Engineer: The target is a bacterial non-canonical purine NTP pyrophosphatase, with this sequence: MIDRVALVTGNAGKAREYSSLLGVEVTATRLDLVEIQSLDVATVVESKAADAYAKLHRPVLVDDTGLALDAWNGLPGALVAWFLDTVGTQGLLAMAAGVADRGATATTALGYADATGVRVFTGTVHGMLTTEPRGSGGFGYDTIFVPSGSTQTFAEMPSEEKNAISHRRLAADALREALETSAS

The starting minibinder is: MTLKELLILLEKEQVEKIRRSPNYSEEKLRRFQEVWSEMIEKFDAAGVPASEEFFTAFSDKFVEQFL

The two are predicted to dock like this:
Amino acid sequence: MIDRVALVTGNAGKAREYSSLLGVEVTATRLDLVEIQSLDVATVVESKAADAYAKLHRPVLVDDTGLALDAWNGLPGALVAWFLDTVGTQGLLAMAAGVADRGATATTALGYADATGVRVFTGTVHGMLTTEPRGSGGFGYDTIFVPSGSTQTFAEMPSEEKNAISHRRLAADALREALETSAS
Amino acid sequence: MTLKELLILLEKEQVEKIRRSPNYSEEKLRRFQEVWSEMIEKFDAAGVPASEEFFTAFSDKFVEQFL
Repeated sequence: MIDRVALVTGNAGKAREYSSLLGVEVTATRLDLVEIQSLDVATVVESKAADAYAKLHRPVLVDDTGLALDAWNGLPGALVAWFLDTVGTQGLLAMAAGVADRGATATTALGYADATGVRVFTGTVHGMLTTEPRGSGGFGYDTIFVPSGSTQTFAEMPSEEKNAISHRRLAADALREALETSAS
Repeated sequence: MTLKELLILLEKEQVEKIRRSPNYSEEKLRRFQEVWSEMIEKFDAAGVPASEEFFTAFSDKFVEQFL
């Protein structure tokens, strides 16, 4: 379908992950995007993708990731990066220490923009918050999230194991399927 | 102080910063208030601890996207 696409990110590791997940060359590209703020990752990503395409005039990917705590009515959601940047994973766990229901949902929204417009694909993984950070791999909230069906955090997993089941994998799979269907 | 009272107080402080910004627009203010209002509702209903230190730091970082 496509054989090369830009991902607007400052994280080259993310571009490598998407290259593996999509089976195409994904190149990390830095742009100053207009970023709206919302609790919903899909809303953020839709806006970012439109702005990125308007600036690049080429097929482009953007993403955003959220963490929704059941006990917090889906917060912090798309704001999780701000929470982690402010107090880290330890601080987030401390704020959530008193909740009995440790249910959480990890979500990636992956936005694809081309000449036909913007399409947003989401992947979700349900799991649990830990009581302490565990593991050293991955990034973001990986040390405090245990996906359903595992006893390990994403940060304790080898990257291949994480990438086989992650919310990012699910979003990438949805994108790939939609692009293949449109091409046929 | 309740979490709702804290977040309302912080909202007032951050709205003042937005209004003084050389990049001010009514759209930026409206977007800030929409997100903040939703956050107040969800956090208050969930019973999240009213950490003044955390929410002050968070609001200061968050508002920069609107300045």

Analyst: All structures and binding outcomes here are computed predictions, not measurements.

Engineer: The first candidate is Ala46→Asp + Phe54→Tyr. The binder's Ala46 touches target Trp72, and its Phe54, in helix 3, meets target Phe83, Thr86, Val87 and Met95. Would dropping it mean missing a better predicted binder?

Analyst: No, predicted binding is about the same, so the starting design remains our reference. Asp46 loses Trp72, while Tyr54 trades Phe83 and Thr86 for target Gly91 and Ala94. A loss and a gain may be cancelling.

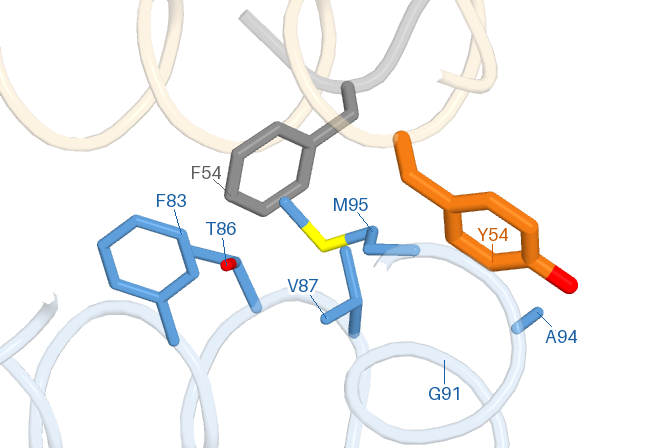
Phe54→Tyr near target Phe83, Val87, Ala94 and Met95, with the old side chain gray, the new one orange and target residues blue. Here and below, any dashes link polar atoms that lie close in one sampled model; the text counts only contacts that most of the models share.

Engineer: The binder's Ser51, in the loop before helix 3, makes no lasting target contact. Does Ser51→Tyr impair predicted binding?

Analyst: No, it improves it, and this becomes the reference. Tyr51 lies against target Met95 and hydrogen-bonds to its backbone, probably because the ring spans a gap that serine cannot. Binder Met39 also gains contact with target Leu75.

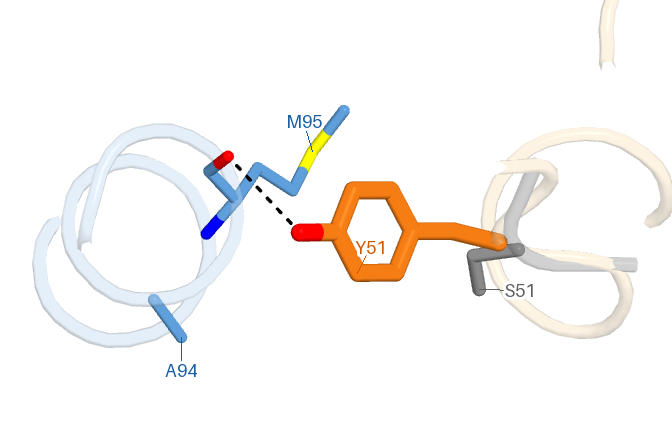
Ser51→Tyr beside target Ala94 and Met95.

Engineer: The binder's Phe58, in helix 3, rests against target Trp82 and Phe83. Does Phe58→Tyr weaken or strengthen binding in the model?

Analyst: Neither; it's predicted to be steady, and the reference stays. Tyr58 keeps Trp82 but loses Phe83, and its hydroxyl finds no hydrogen-bond partner on the target.

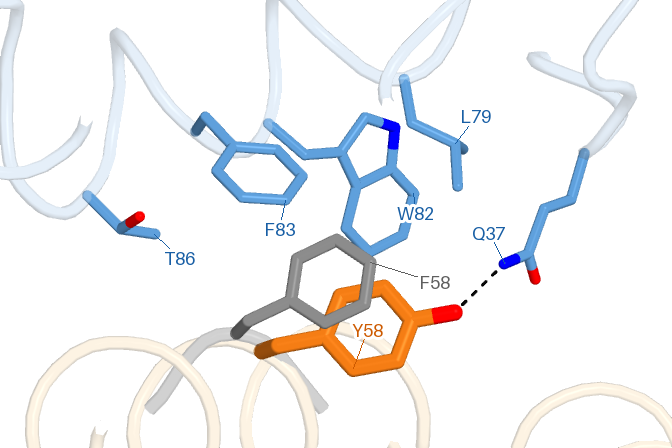
Phe58→Tyr among target Gln37, Leu79, Trp82, Phe83 and Thr86.

Engineer: Next is Arg20→Ser + Arg31→Asn. The binder's Arg20, in helix 1, is off the interface, and its Arg31, in helix 2, only grazes target Ile36 and Gln37. Would this hurt the predicted grip?

Analyst: No, it would improve it greatly, and both changes enter the reference. Asn31 settles against Gln37 and hydrogen-bonds to its backbone, while Ser20 stays off the target. A short amide may suit that loop better than a long, flexible arginine, though neither change can be credited separately.

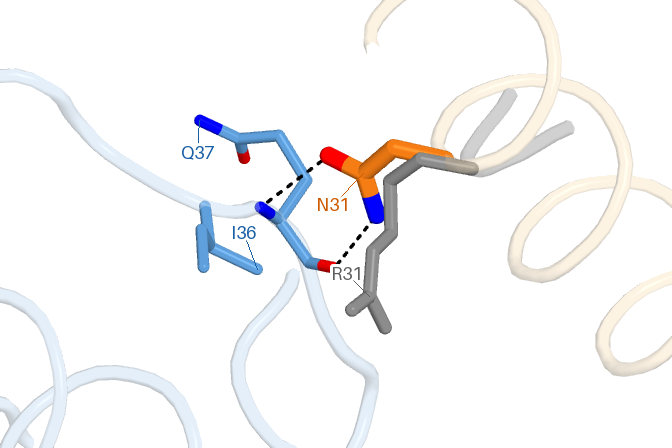
Arg31→Asn beside target Ile36 and Gln37.

Engineer: The binder's Phe55, in helix 3, touches target Met95. Does Phe55→Glu weaken predicted binding?

Analyst: Yes, it does, so we keep phenylalanine. Glu55 has no stable hold on the target, and binder Tyr51 loses its hydrogen bond to Met95. A carboxylate is probably a poor substitute for a ring on this nonpolar surface.

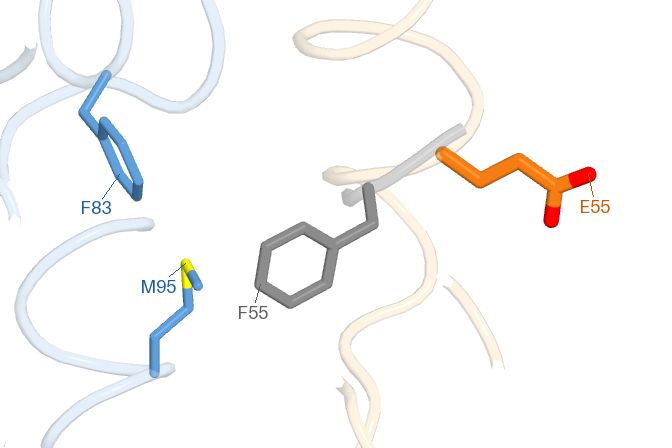
Phe55→Glu near target Phe83 and Met95.

Engineer: The binder's Lys42, in helix 2, meets target Leu39, Asn73 and Leu75, with backbone hydrogen bonds to Asn73. Its loop residue Val48 touches target Trp72. If I skip Lys42→Arg + Val48→Lys, do I miss a better binder?

Analyst: No, skip it; predicted binding declines. Arg42 keeps the same neighbors but loses the hydrogen bond from its own backbone, and Lys48 still reaches Trp72. The lost bond or the added charge beside tryptophan could be responsible.

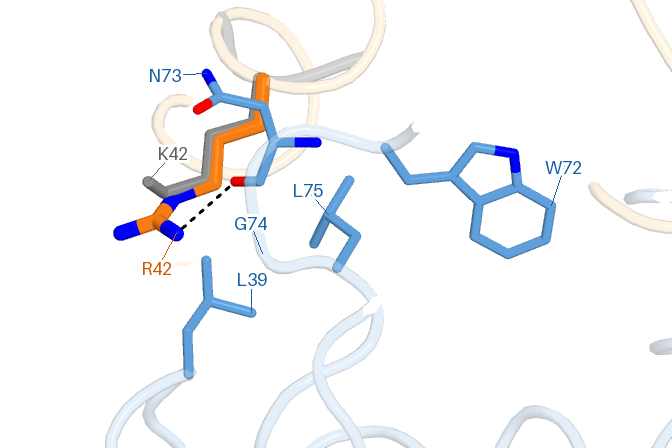
Lys42→Arg by target Leu39, Trp72, Asn73, Gly74 and Leu75.

Engineer: The binder's Lys61, in helix 3, forms a salt bridge with target Asp85 and touches Thr86. Does Lys61→His impair binding in the predictions?

Analyst: No, modelled binding is left intact, and the reference stands. His61 gives up both contacts and leans on target Trp82. The salt bridge seems dispensable, or else the new ring contact compensates.

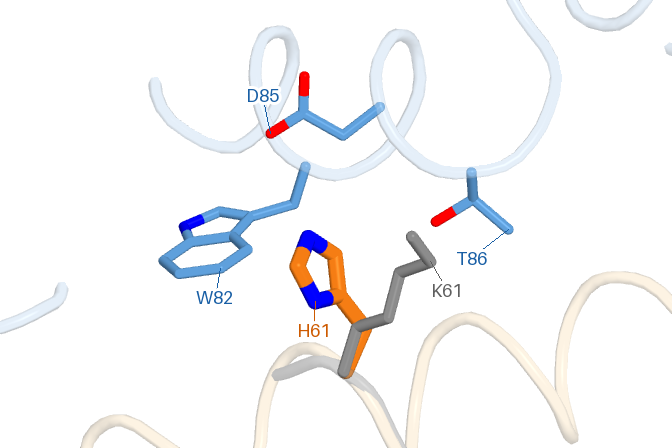
Lys61→His near target Trp82, Asp85 and Thr86.

Engineer: Phe58→Tyr comes up on the present reference, where binder Phe58 still meets target Trp82 and Phe83. Is predicted binding weaker or stronger?

Analyst: Weaker, so Phe58 stays. Tyr58 retains both partners, so the contacts don't explain the decline. A hydroxyl may be awkward among these rings, but its earlier neutral result suggests that any cost depends on the surrounding design.

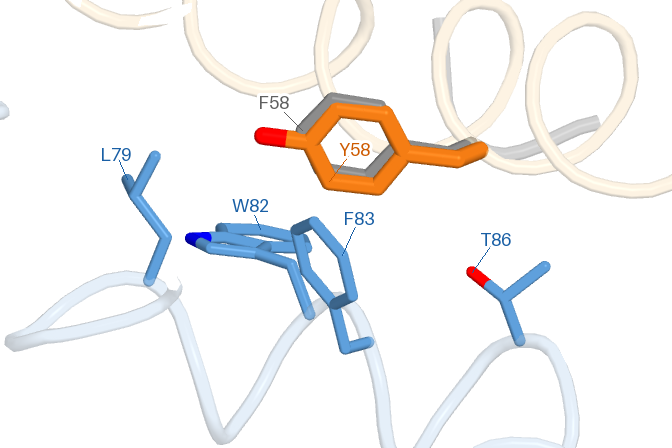
Phe58→Tyr among target Leu79, Trp82, Phe83 and Thr86.

Engineer: In binder helix 2, Asn31 hydrogen-bonds to the backbone of target Gln37, and Met39 touches target Leu75. Would Asn31→Ile + Met39→Val hurt the modelled grip?

Analyst: Yes, predicted binding falls sharply, and neither change is kept. Ile31 has no side-chain hydrogen bond to offer and just brushes Gln37. The shorter Val39 hardly reaches target Leu75 and Leu79. Either loss could matter, as could the lower helix preference of valine compared with methionine.

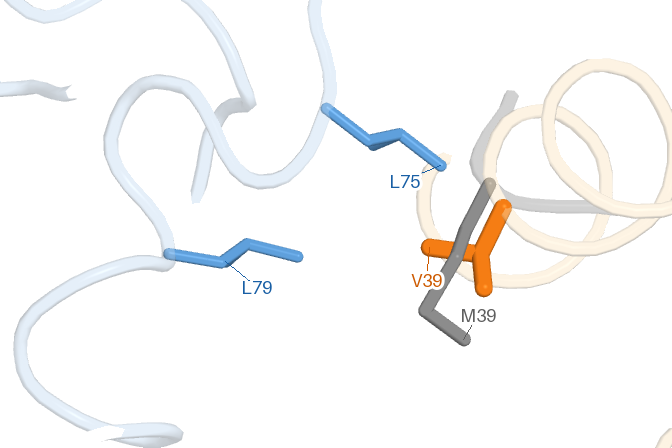
Met39→Val near target Leu75 and Leu79.

Engineer: The binder's Glu38, also in helix 2, lies against target Leu39. Does Glu38→Leu weaken predicted binding?

Analyst: No, it looks unaffected, and the reference keeps Glu38. Leu38 touches the same residue. The carbon portion of glutamate may already provide what this contact needs.

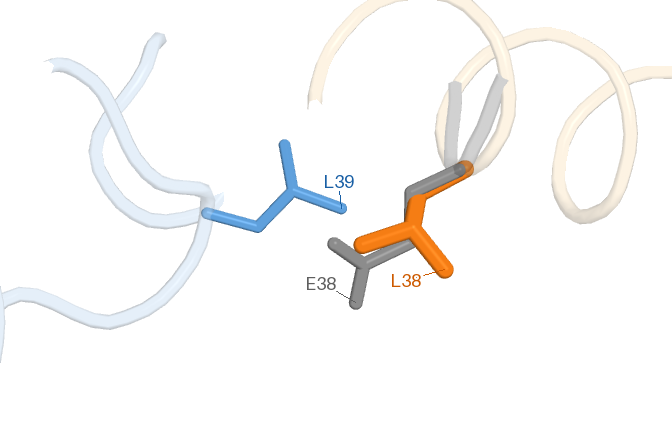
Glu38→Leu beside target Leu39.

Engineer: Now Phe54→Tyr appears alone, with binder Phe54 against target Phe83, Thr86, Val87 and Met95. Would leaving it out cost us a better binder?

Analyst: Yes, keep it; it's predicted to bind better and becomes the reference. Tyr54 again shifts toward target Gly91 and Ala94, retaining Val87 and Met95. Binder Phe55 now reaches target Phe83 and binder Phe58 reaches target Leu79, although the salt bridge to Asp85 disappears. The gain may come from this repacking. Asp46 could have masked it earlier, but the background also differed.

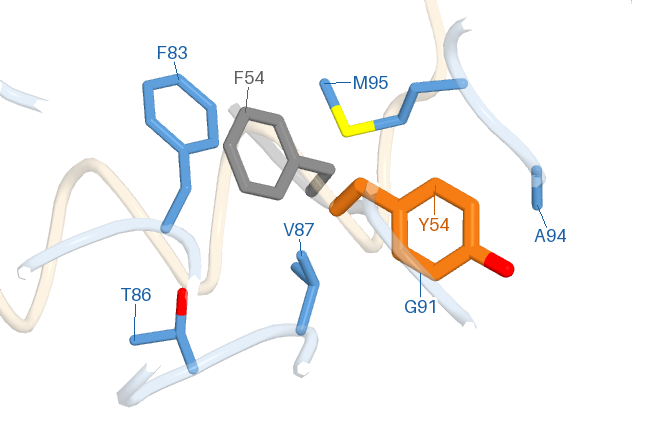
Phe54→Tyr among target Phe83, Thr86, Val87, Gly91, Ala94 and Met95.

Engineer: The binder's Phe66, near the end of helix 3, rests on target Gln37. Does Phe66→Trp impair predicted binding?

Analyst: Yes, it's impaired, so Phe66 remains. Trp66 still touches Gln37, but binder Asn31 no longer nestles against that residue, and binder Phe58 loses target Leu79. The larger ring may displace its neighbors.

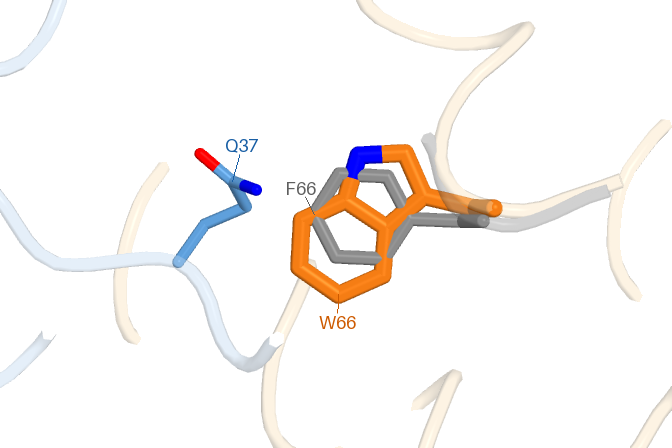
Phe66→Trp beside target Gln37.

Engineer: The binder's Ala46, in helix 2, touches target Trp72, and its Phe62, in helix 3, meets target Gln37, Leu79 and Trp82. Does Ala46→Gly + Phe62→Arg weaken or strengthen modelled binding?

Analyst: It weakens it greatly in the model, and the reference is unchanged. The binder shifts position, Arg62 finds no lasting partner, and Gly46 only skims target Asn73. Binder Lys42 loses its hydrogen bonds to Asn73 too. Swapping a well-packed ring for a charge could cause this, but glycine may also loosen the helix.

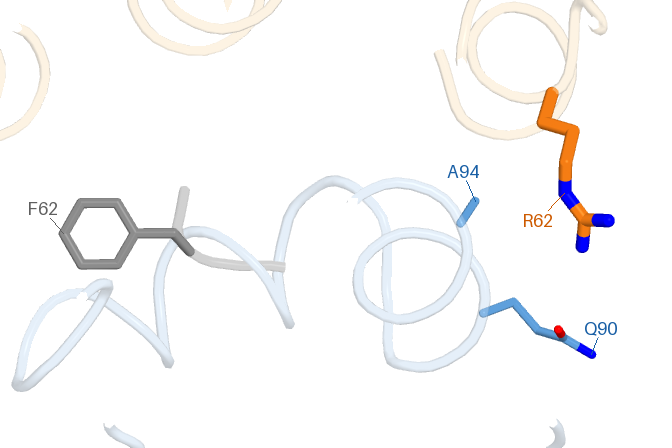
Phe62→Arg with target Gln90 and Ala94, the old binder laid onto the new pose.

Engineer: In the reference, the binder's loop residue Tyr51 contacts target Met95. Would Tyr51→Phe hurt the predicted grip?

Analyst: No, binding should hold steady, and we retain Tyr51. Phe51 covers Met95 too, which suggests that the earlier gain over serine owes more to the ring than to the hydroxyl.

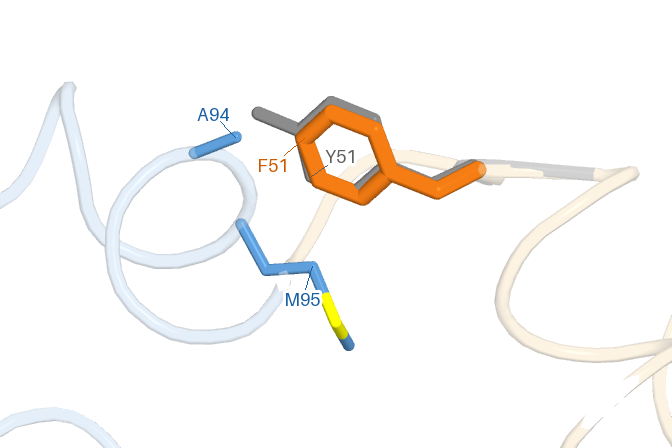
Tyr51→Phe beside target Ala94 and Met95.

Engineer: The binder's Tyr54 spans target Val87, Gly91, Ala94 and Met95. Does Tyr54→Lys weaken predicted binding?

Analyst: No, it looks about the same, so Tyr54 stays. Lys54 keeps those partners except Ala94. A ring is apparently optional here, and a long side chain with a polar tip may be enough.

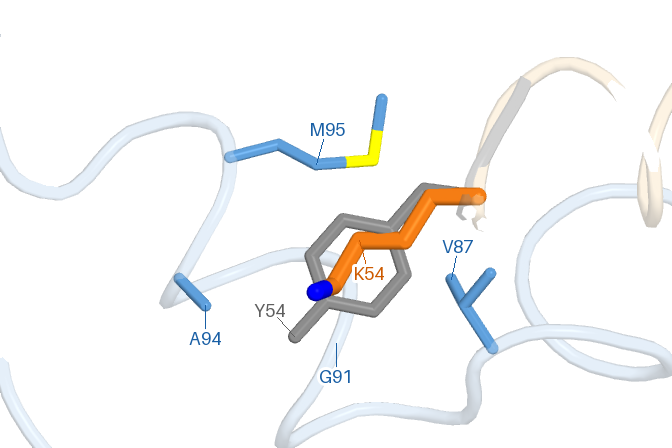
Tyr54→Lys among target Val87, Gly91, Ala94 and Met95.

Engineer: Back at binder Phe66, which rests on target Gln37, would passing over Phe66→Ala mean missing a better binder?

Analyst: No, drop it; predicted binding declines steeply. Ala66 still touches Gln37, but binder Gln65 loses that contact and binder Val35 loses target Leu79. With tryptophan also faring worse, phenylalanine seems the right size to support the packing here.

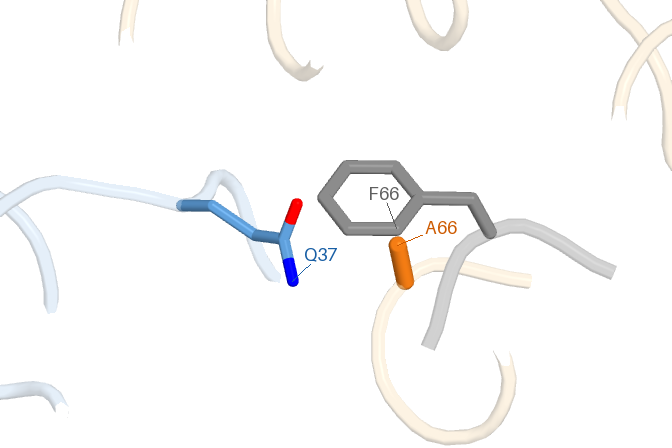
Phe66→Ala beside target Gln37.

Engineer: The binder's Lys42 meets target Leu39, Asn73 and Leu75, hydrogen-bonding to Asn73, and its Gln65, in helix 3, touches target Gln37 and Trp82. Does Lys42→Arg + Gln65→Asn impair predicted binding?

Analyst: No, it's left intact, and the reference holds. Arg42 preserves the lysine's contacts, and Asn65 adds hydrogen bonds to target Gln37 and the backbone of target Glu35, with no net benefit. This casts some suspicion on Val48→Lys in the earlier pair, though Lys42→Arg never appears alone.

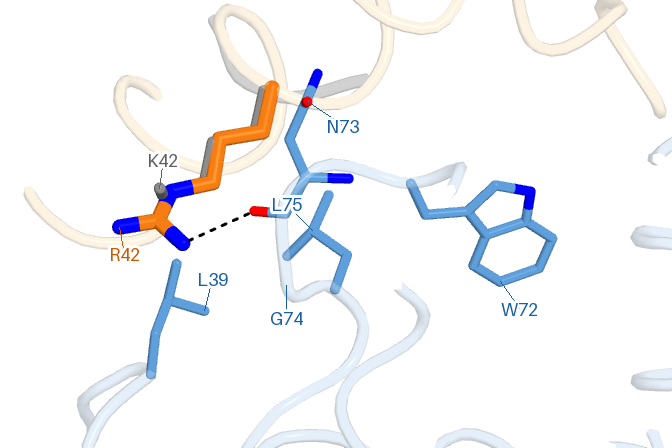
Lys42→Arg near target Leu39, Trp72, Asn73, Gly74 and Leu75.

Engineer: The binder's Ala57, in helix 3, only brushes target Thr86. Does Ala57→Arg weaken or strengthen predicted binding?

Analyst: Neither; it's steady, and Ala57 stays. Arg57 lies along Thr86 and hydrogen-bonds to its backbone. The cost of ordering a flexible side chain may offset that bond.

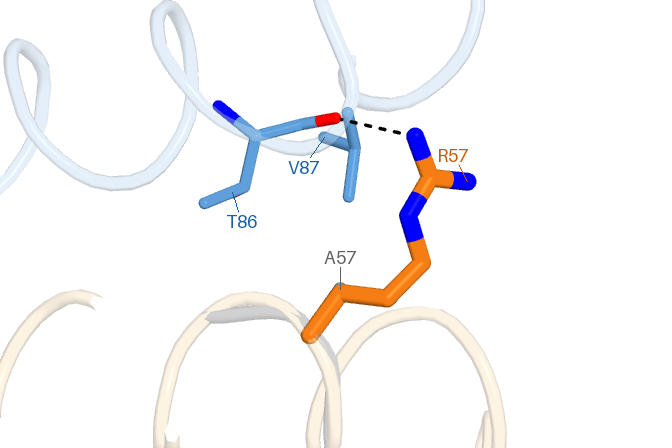
Ala57→Arg beside target Thr86 and Val87.

Engineer: Which design comes out best overall?

Analyst: The one carrying Arg20→Ser + Arg31→Asn + Ser51→Tyr + Phe54→Tyr. It has a confidently modelled interface and is predicted to bind far better than the start. Its sequence is: MTLKELLILLEKEQVEKIRSSPNYSEEKLRNFQEVWSEMIEKFDAAGVPAYEEYFTAFSDKFVEQFL

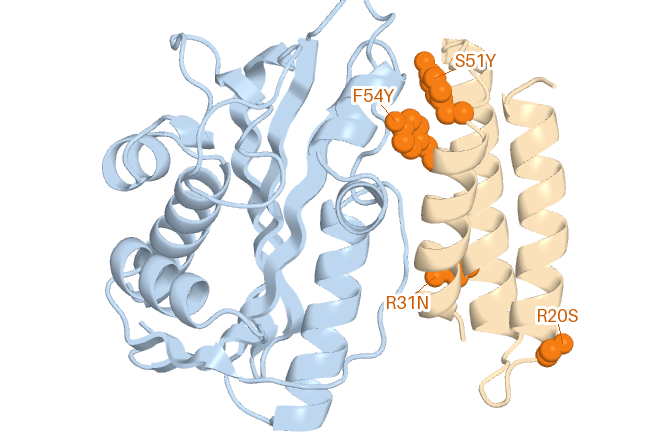
The final complex, with the target pale blue, the binder pale orange and the side chains that differ from the start as orange spheres.

Engineer: What does this target want from a binder?

Analyst: The predictions favor nonpolar cover over target Leu75, Leu79, Trp82, Phe83 and Met95, supplied by binder Met39, Phe43, Phe55, Phe58 and Phe62. They also favor a ring at binder position 51 and phenylalanine at 66, with tyrosine or lysine at 54.

Along the target's loops, the favored design has Asn31 hydrogen-bonding to target Gln37, Lys42 to target Asn73, and small nonpolar Ala46 and Val48 against target Trp72. The evidence for these, and for Met39 and Phe62, comes from paired changes, while Phe43 rests on its contacts alone.

Binder positions 38, 57 and 61 tolerate the substitutions tried, and extra hydrogen bonds do not reliably help. The predictions argue against glutamate at 55, tyrosine at 58, and either alanine or tryptophan at 66. Less certainly, they discourage charge at 48 or 62, glycine at 46, and isoleucine at 31 combined with valine at 39.